# Designing a minibinder against a Clostridiaceae ribonuclease H

This site on ribonuclease H from Clostridiaceae poses a problem of mixed chemistry. A cluster of acidic side chains lies among lysines, an arginine and exposed aromatic rings, so a binder must meet both signs of charge and compensate for the water it displaces. The starting design is an 86-residue helical minibinder. All structures and outcomes here come from computation rather than experiment.

Target sequence: MAKYYAVINGHSIKEGILTSWDACKKEVTGAKGVIYKSFPTQEEAREFLRLHGKDVPSKETKSNKEKNQEKPAEVSAEISSISEATIYVDGSYELSTGRYAYGMVVVEHGEEVASFKEARQGEYSAMRNVAGEVLGAMKAMTYAKEQGYQKLTLYFDYQGIESWALGTWKRNNTLTQGYHEFYQNMKKDITIKFMKVKGHSGDRFNDRADELSKSAFHS

Starting binder: MEELSPEEALYRIAKHFDRLLFMFESQGRDSEKLVELYRRFLRGGREAEELIEEAIEYLRSVPPVDVEEEEALESFERALERLRRQ

Folding the sequences together gives this model.
């Protein structure tokens, strides 16, 4: 059983490993931009932090950098024009029709700049809400690639989105197997950072993505 | 935090059942109890409050492996509270 909780951008820690749910819950409840995940071993939690911790914005670091003179902008203009997509996704299921849907919000400078939703029906309807969540993740990755982004920060509130992509959860059906293979191909073209948020914790873009996924059934 | 409508509360419960079910399967855990509770929940009717109580009791009886279990438990507890207030 998992006993190690990796936390990034918690209330009192920038990054760390906690060994109790109570401690993890205290760090993540109400924390904006927090990332957390549990692991059965400490080594897995450390590797998670090594791969993901340095890419998470620090509230304190942004404030303190103004005191040190930043280097003048130089010949990095072409590199600085490389854009990172920030996208929130969620999924939903309509029991009466057997349809599943995703909602997706593209965010720039703290504001929604685009949104998408789509309902589908078919083989994957048997996975209900999870089918929508996986579809949303794949649509976000496709959008970022097609728009020419080199990096995607993907926000989601279901751990399967990250764990199936990275292969740390078993894939027992064709949807999750296909999603894993899709991610393996997509990561050749774009760098994807997975950012789990706690659902209904006051993150407005996560709430917006949820609303979009449900509204997809009201065409 | 605003109060949830009964419809939104039930929707969130269903969503958490899906998430837990596929997580248990992906972790090689026995999901038979979750399947039973979810099927009864989906049939609807007057059992919703009782089923939410059973789900809460079940989730409290197993050690959490993932934060998804804690998030589901919190959501079920909130939903039960709101259903009892109407």
């Amino acid at each position: 059983m998992a006993k190690y909780y990796a936390v990034i951008n918690g209330h009192s820690i920038k990054e760390g490993i906690l060994t109790s749910w109570d401690a993890c819950k205290k760090e993540v409840t109400g924390a904006k931009g927090v990332i957390y995940k549990s692991f059965p071993t400490q080594e897995e939690a450390r590797e998670f932090l090594r791969l993901h911790g340095k890419d998470v914005p620090s509230k304190e670091t942004k404030s303190n950098k103004e005191k040190n003179q930043e280097k003048p902008a130089e010949v990095s203009a072409e590199i600085s024009s490389i854009s990172e997509a920030t996208i929130y996704v969620d999924g939903s299921y309509e029991l009466s029709t057997g349809r599943y849907a995703y909602g997706m919000v593209v965010v720039e400078h703290g504001e929604e700049v685009a949104s998408f939703k789509e309902a589908r029906q078919g083989e994957y309807s048997a996975m209900r809400n999870v089918a929508g969540e996986v579809l949303g993740a794949m649509k976000a990755m496709t959008y970022a690639k097609e728009q020419g982004y080199q990096k995607l920060t993907l926000y989601f509130d279901y751990q399967g989105i990250e764990s199936w992509a990275l292969g740390t959860w078993k894939r027992n059906n064709t949807l999750t197997q296909g999603y894993h293979e899709f991610y393996q191909n997509m990561k050749k073209d774009i760098t994807i950072k997975f950012m789990k948020v706690k659902g209904h914790s006051g993150d407005r873009f996560n709430d917006r993505a949820d609303e979009l996924s449900k509204s997809a059934f009201h065409s | 935090m605003e109060e949830l409508s009964p419809e939104e509360a039930l929707y969130r419960i269903a969503k958490h059942f899906d998430r837990l079910l596929f997580m248990f399967e992906s972790q090689g855990r026995d999901s038979e109890k979750l399947v039973e509770l979810y099927r009864r929940f989906l049939r609807g009717g007057r059992e919703a409050e009782e089923l939410i109580e059973e789900a809460i009791e079940y989730l409290r009886s197993v050690p959490p492996v993932d934060v998804e279990e804690e998030e589901a438990l919190e959501s079920f507890e909130r939903a039960l509270e709101r259903l009892r207030r109407q």

Each step mutates the parent, meaning the best binder so far, and is compared with it. Mutations carry forward only where stated.

## 1. K15H/V65I

Binder K15, on helix 1, forms salt bridges with target D90 and D210, while loop residue V65 grazes target S38. Computed binding goes down sharply with these mutations. H15 hydrogen-bonds to target N129 but loses the salt bridges, and I65 makes no steady contact. A short, mostly neutral histidine is probably a poor substitute for lysine among acids.

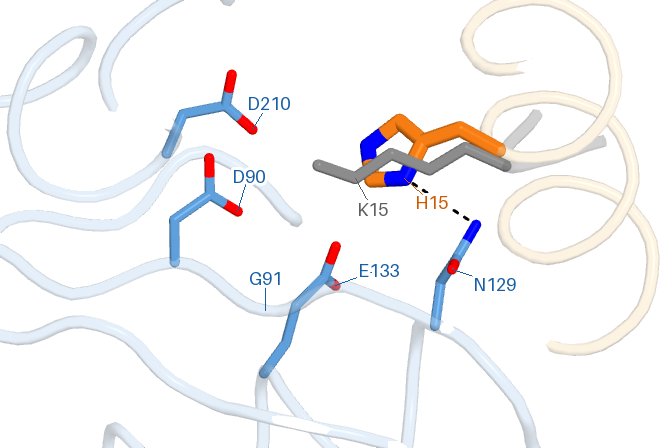
K15H near target D90, N129 and D210, with the old side chain gray, the new one orange and target residues blue. The close-ups each come from a single predicted structure, whose polar contacts are dashed; the text goes by what most predictions agree on, which may be fewer bonds.

## 2. V35A/V65E

V35, on binder helix 2, has no steady target contact, and V65 only brushes target S38. This variant is more likely to bind, by the model, and becomes the parent. A35 stays off the interface, whereas E65 forms a salt bridge with target K3 and a backbone hydrogen bond with S38. Anchoring the loop is a plausible source of the gain.

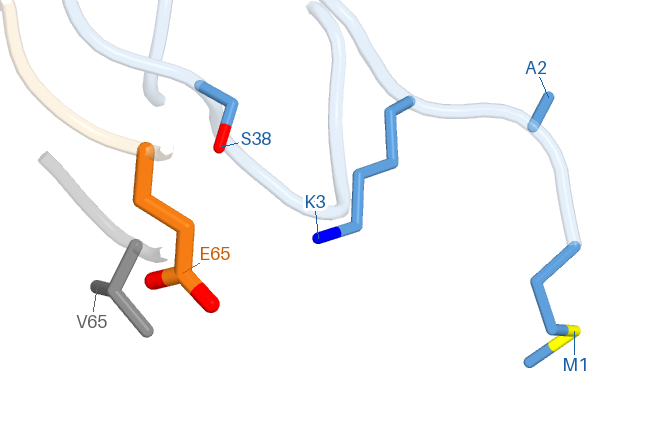
V65E beside target K3 and S38.

## 3. A72G/S75T

Neither A72 nor S75, on binder helix 4, steadily touches the target. Computed binding is about the same after the swap. The new residues also make no contact, which may explain the tolerance.

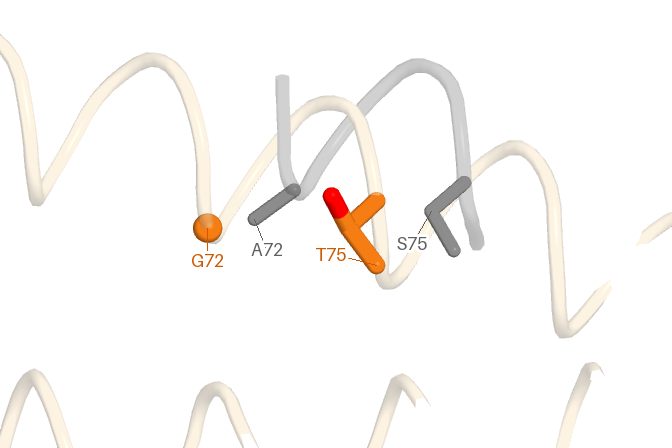
A72G/S75T, with no target residue near enough to draw.

## 4. K15Y/L21A

On helix 1, K15 pairs with target D90 and D210, and L21 skims target R128. The model makes this variant much less likely to bind. Y15 rests against target N129 and hydrogen-bonds to D157, while A21 loses touch. As with histidine, a hydrogen bond seems unable to replace lysine's charge.

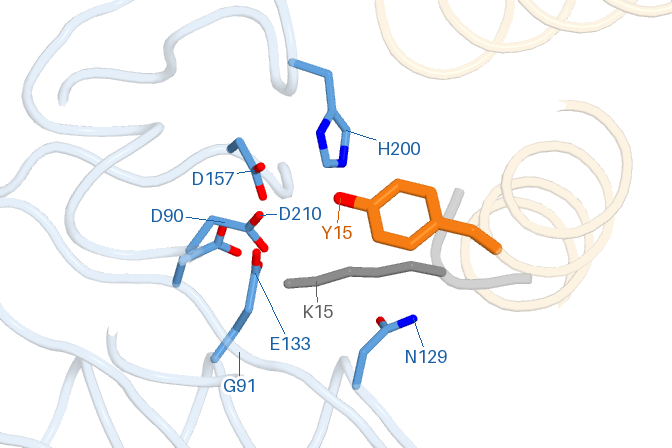
K15Y among target D90, N129, D157 and D210.

## 5. Y11E/V67P

Y11, on helix 1, lies against target S92 and K214 and hydrogen-bonds to N129. V67, on helix 4, packs against target Y36 and pairs with its backbone. Computed binding goes down. E11 has no steady contact, and P67 meets target W21 instead. Proline lacks the amide hydrogen used in backbone pairing, though losing the tyrosine could matter as much.

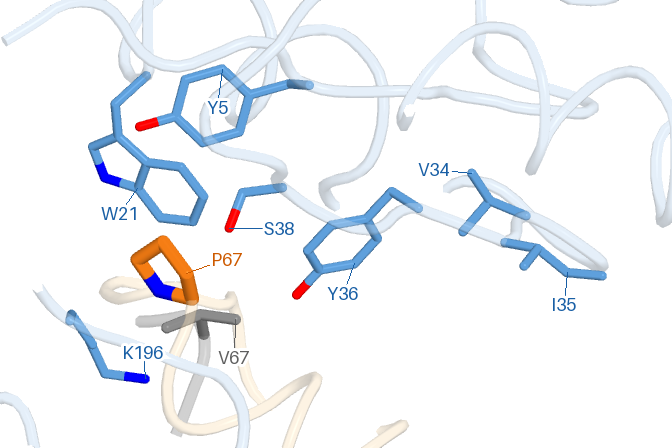
V67P near target W21, I35 and Y36.

## 6. D18Q/E25K

Along helix 1, D18 forms a salt bridge with target R128 and a hydrogen bond with N129, and the E25 backbone bonds to target N172. The result is far less likely to bind, by the model. No reliable pose emerges, so contacts cannot explain it. Removing negative charge near R128 is one possible cause.

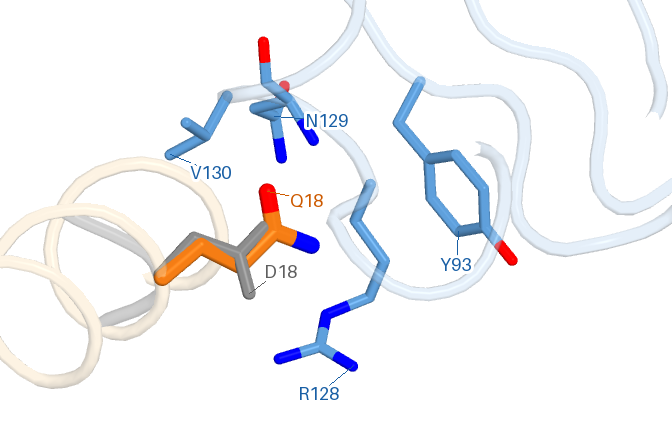
D18Q laid onto the parent's pose, beside target R128 and N129.

## 7. R12Y/F22A

Also on helix 1, R12 contacts and hydrogen-bonds to target H200, while F22 sits against target M127, V130 and W164. Computed binding goes up, and both mutations join the parent. Y12 packs against target H200 and D210 and hydrogen-bonds to D210 and K214. A22 still touches target V130 and W164. Binder E8 loses both its pairing with target K214 and its unfavorable approach to D210. Either the new tyrosine contacts or relief of crowding at position 22 could account for the gain.

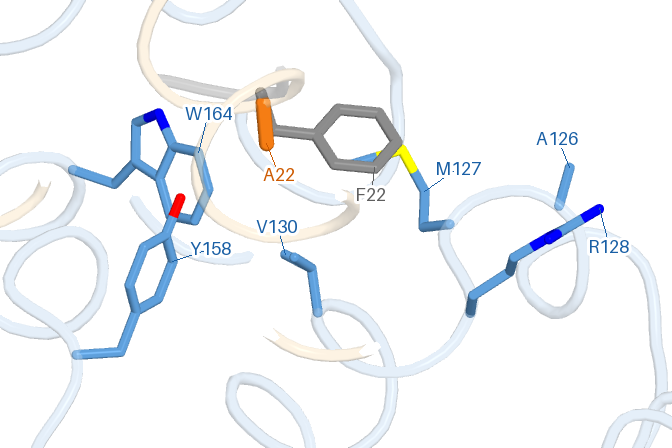
F22A against target M127, V130 and W164.

## 8. Q27L/E69D

Q27, on helix 1, leans on target K37, while E69, on helix 4, has no steady partner. By the model, the mutant is less likely to bind. L27 only grazes target W169, D69 remains unengaged, and binder E65 loses its hold on target K3 and S38. Leucine may suit the neighborhood of a lysine less well than a polar side chain does.

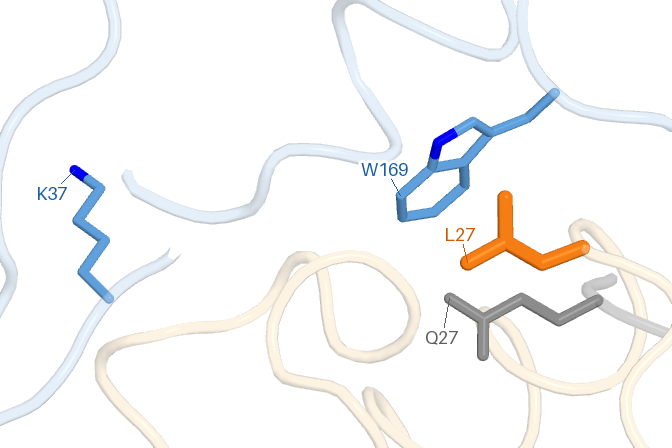
Q27L near target K37 and W169.

## 9. A22I/D66Q

A22 touches target V130 and W164, and loop residue D66 lightly meets target Y36, K37 and W169. Down goes computed binding. I22 adds contact with target M127 and Q66 hydrogen-bonds to target Y36, but binder D18 loses part of its contact with target N129. Bulk at position 22 may keep the helix from settling, consistent with step 7.

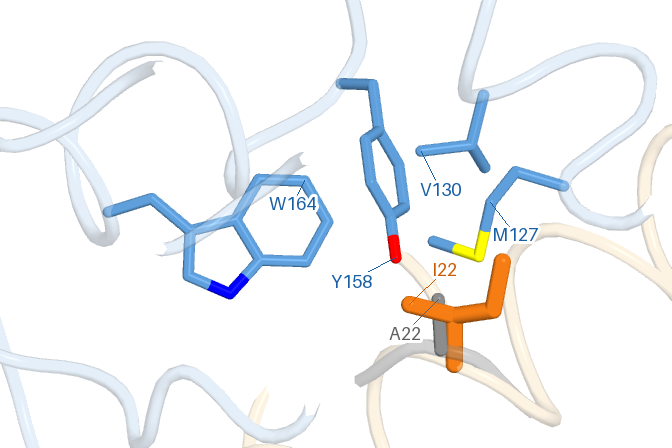
A22I against target M127, V130 and W164.

## 10. A14G/Q27R

On helix 1, A14 just reaches target N129 and Q27 rests on target K37. Computed binding goes down steeply. G14 still grazes N129, R27 brushes target W169, and binder V67 loses its backbone bond to target Y36. Glycine may loosen the helix, and K37 may repel arginine.

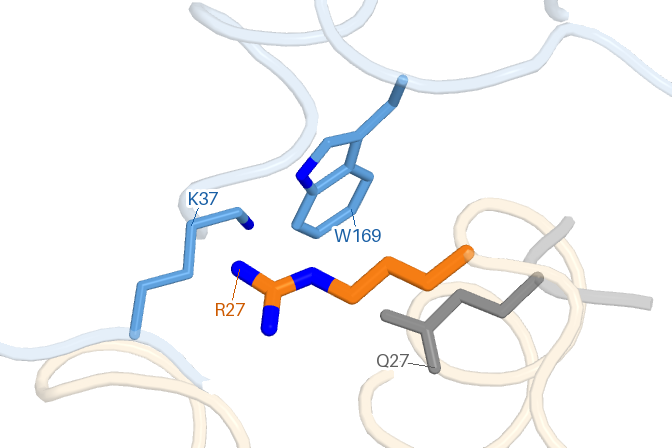
Q27R near target K37 and W169.

## 11. E8K/E68Y

E8, on helix 1, hardly touches target K214. E68, on helix 4, packs against target Y158 and Q159, bonds to the Q159 backbone and pairs with K196. The modelled variant is much less likely to bind. K8 finds no steady partner, and Y68 keeps only the Y158 contact. Losing the polar bonds of E68 is a likely cause, although E8K may contribute.

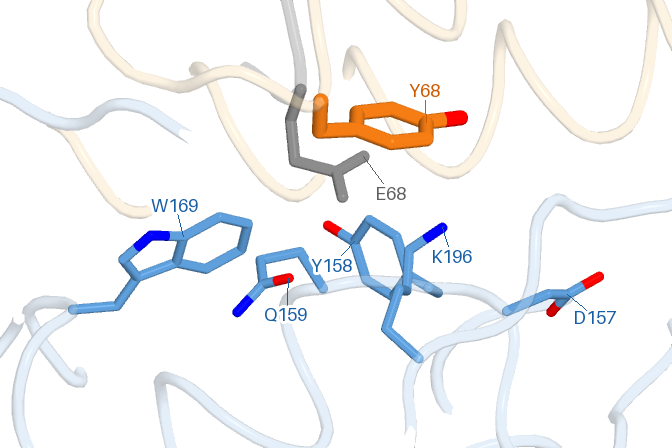
E68Y among target Y158, Q159 and K196.

## 12. E8D/R19P

E8 skims target K214, while R19, on the same helix, forms salt bridges with target D90, E133 and D157. Computed binding falls a long way. The binder can no longer be placed with confidence. Proline removes the charge and probably distorts the helix too.

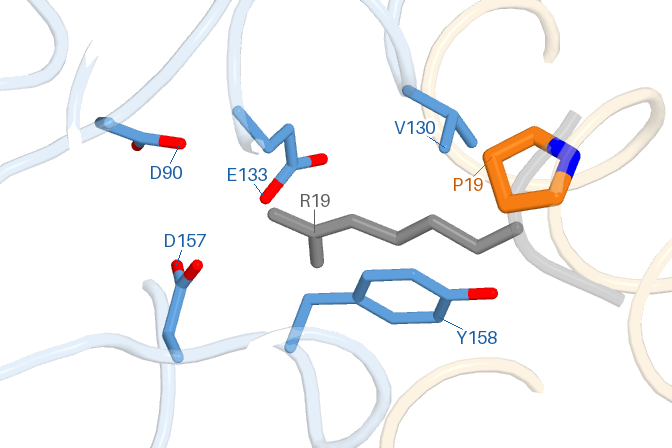
R19P laid onto the parent's pose, near target D90, E133 and D157.

## 13. Y12R/A35V

These mutations restore starting residues: Y12 contacts target H200, D210 and K214, and A35 has no steady contact. Computed binding is essentially unchanged. R12 regains its bond to H200, and V35 stays clear of the target. Unless the reversions offset each other, V65E and F22A probably supply most of the earlier gains.

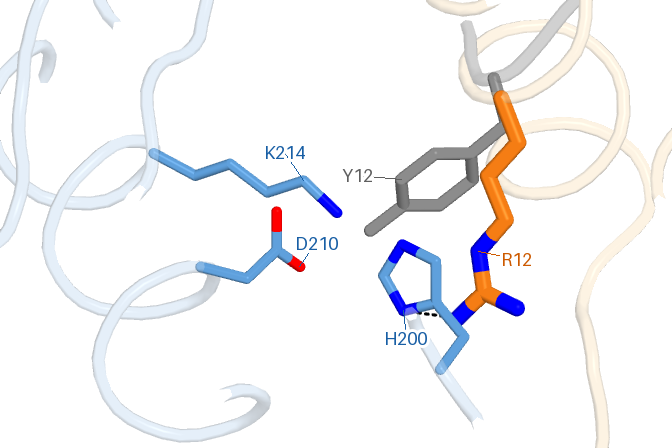
Y12R beside target H200, D210 and K214.

## 14. Y38V/R78F

Binder Y38, on helix 2, hydrogen-bonds to target R128, and R78, on helix 4, brushes target H200. The model finds the variant about as likely to bind as the parent. V38 scarcely reaches R128 and F78 makes no steady contact. Binder L42 now packs against target L95 and R128, perhaps compensating.

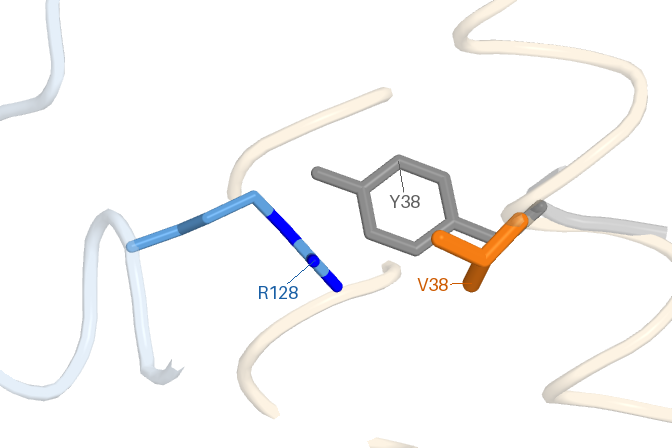
Y38V beside target R128, with the parent laid onto the new pose.

## 15. Q27E/E74L

Q27 lies against target K37, and E74, on helix 4, pairs with target K198. Computed binding holds roughly level. E27 forms a salt bridge with K37, touches target W169 and bonds to the K170 backbone. L74 has no steady partner, and binder E71 loses its salt bridge with target K196. Gains and losses may cancel.

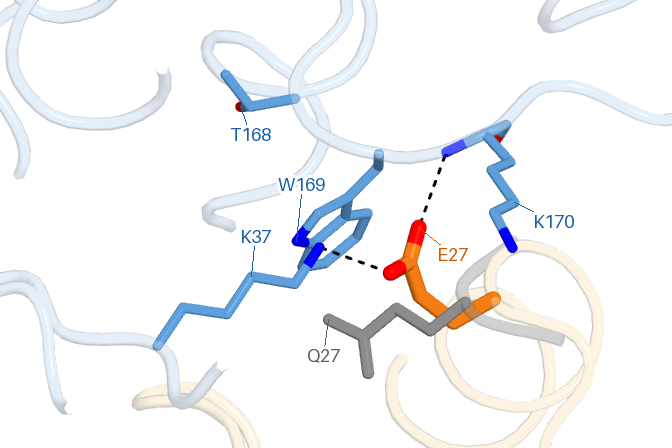
Q27E among target K37, W169 and K170.

## 16. Y12S/D66Y

Y12 engages target H200, D210 and K214, while D66 grazes target Y36, K37 and W169. This pair leaves the design less likely to bind, by the model. Y66 packs against target Q159 and W169 and hydrogen-bonds to the latter, but S12 loses contact, and binder P63 and P64 leave target W21. Serine may be too short for a gap that tyrosine and arginine both span.

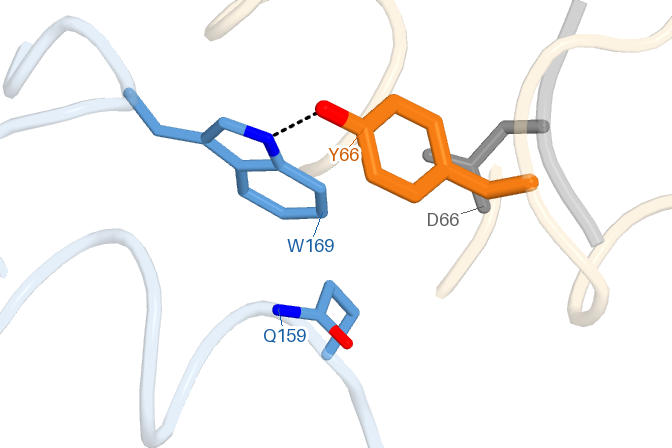
D66Y near target Q159 and W169, with the parent laid onto the new pose.

## 17. D18E/R19A

D18 contacts target R128 and N129, and R19 pairs with target D90, E133 and D157. A large drop in computed binding follows. E18 preserves the contacts of D18, whereas A19 keeps its contact with target Y158 but loses the salt bridges. That points to the missing arginine as the likelier cause.

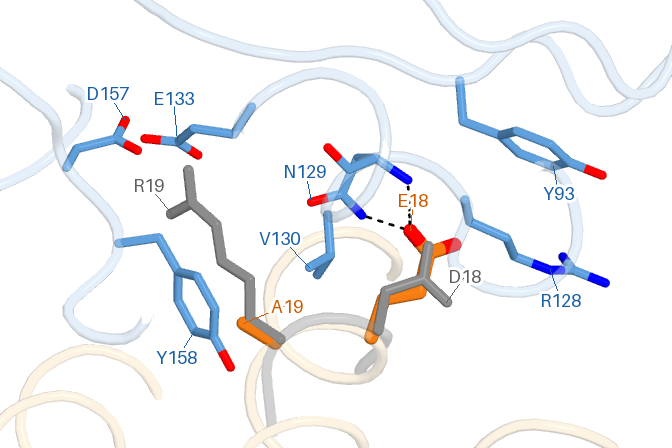
D18E/R19A near target R128, N129, E133 and D157.

## 18. A14T/Q27K

A14 lightly touches target N129, and Q27 packs against target K37. By the model, the design becomes far less likely to bind. Neither new residue holds a contact, the pose shifts, and binder Y11 and Y12 lose their bonds to target N129 and D210, respectively. Positive charge at position 27 is again suspect, but branched threonine could also disturb the helix.

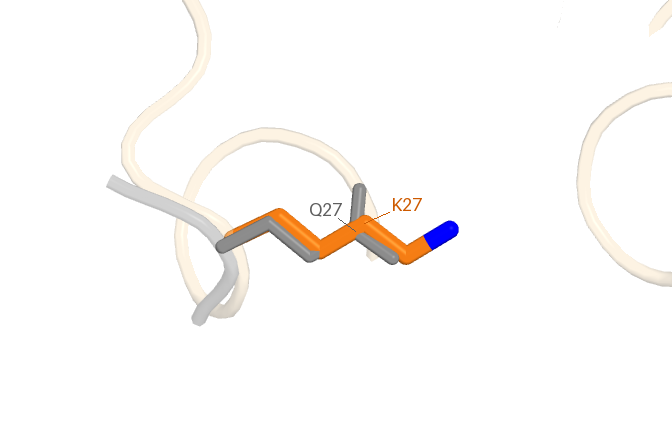
Q27K with the parent laid onto the new pose and no target residue near enough to draw.

## The best design and what the target wants

The best design comes from step 7. It carries R12Y/F22A/V35A/V65E, has a confidently predicted interface and is more likely to bind than the start, by the model.

Final binder: MEELSPEEALYYIAKHFDRLLAMFESQGRDSEKLAELYRRFLRGGREAEELIEEAIEYLRSVPPEDVEEEEALESFERALERLRRQ

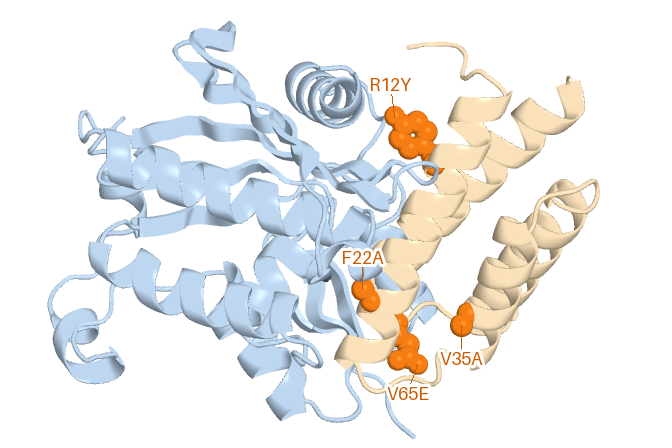
The final complex, with the target pale blue, the binder pale orange and side chains that differ from the start as orange spheres.

The predictions favor an intact helix 1 that places long, positive side chains, K15 and R19, against target D90, E133, D157 and D210. Around them, they favor Y11 and an acidic residue 18 near target N129, tyrosine or arginine at 12 to reach target H200, and a small residue at 22 against target V130 and W164. Alanine looks safest at 14, and glutamine or glutamate at 27.

Beyond that helix, the predictions favor acids facing lysines, with binder E65 at target K3 and binder E68 at target K196. They also favor a residue 67 that can pair with the backbone of target Y36. Binder positions 35, 38, 72, 74, 75 and 78 appear more tolerant.

The model argues against removing the charge at binder positions 15, 19 or 68, placing proline at 19 or 67, enlarging 22, or making 27 positive or hydrophobic. Because the mutations come in pairs, each of these single-position preferences remains an inference.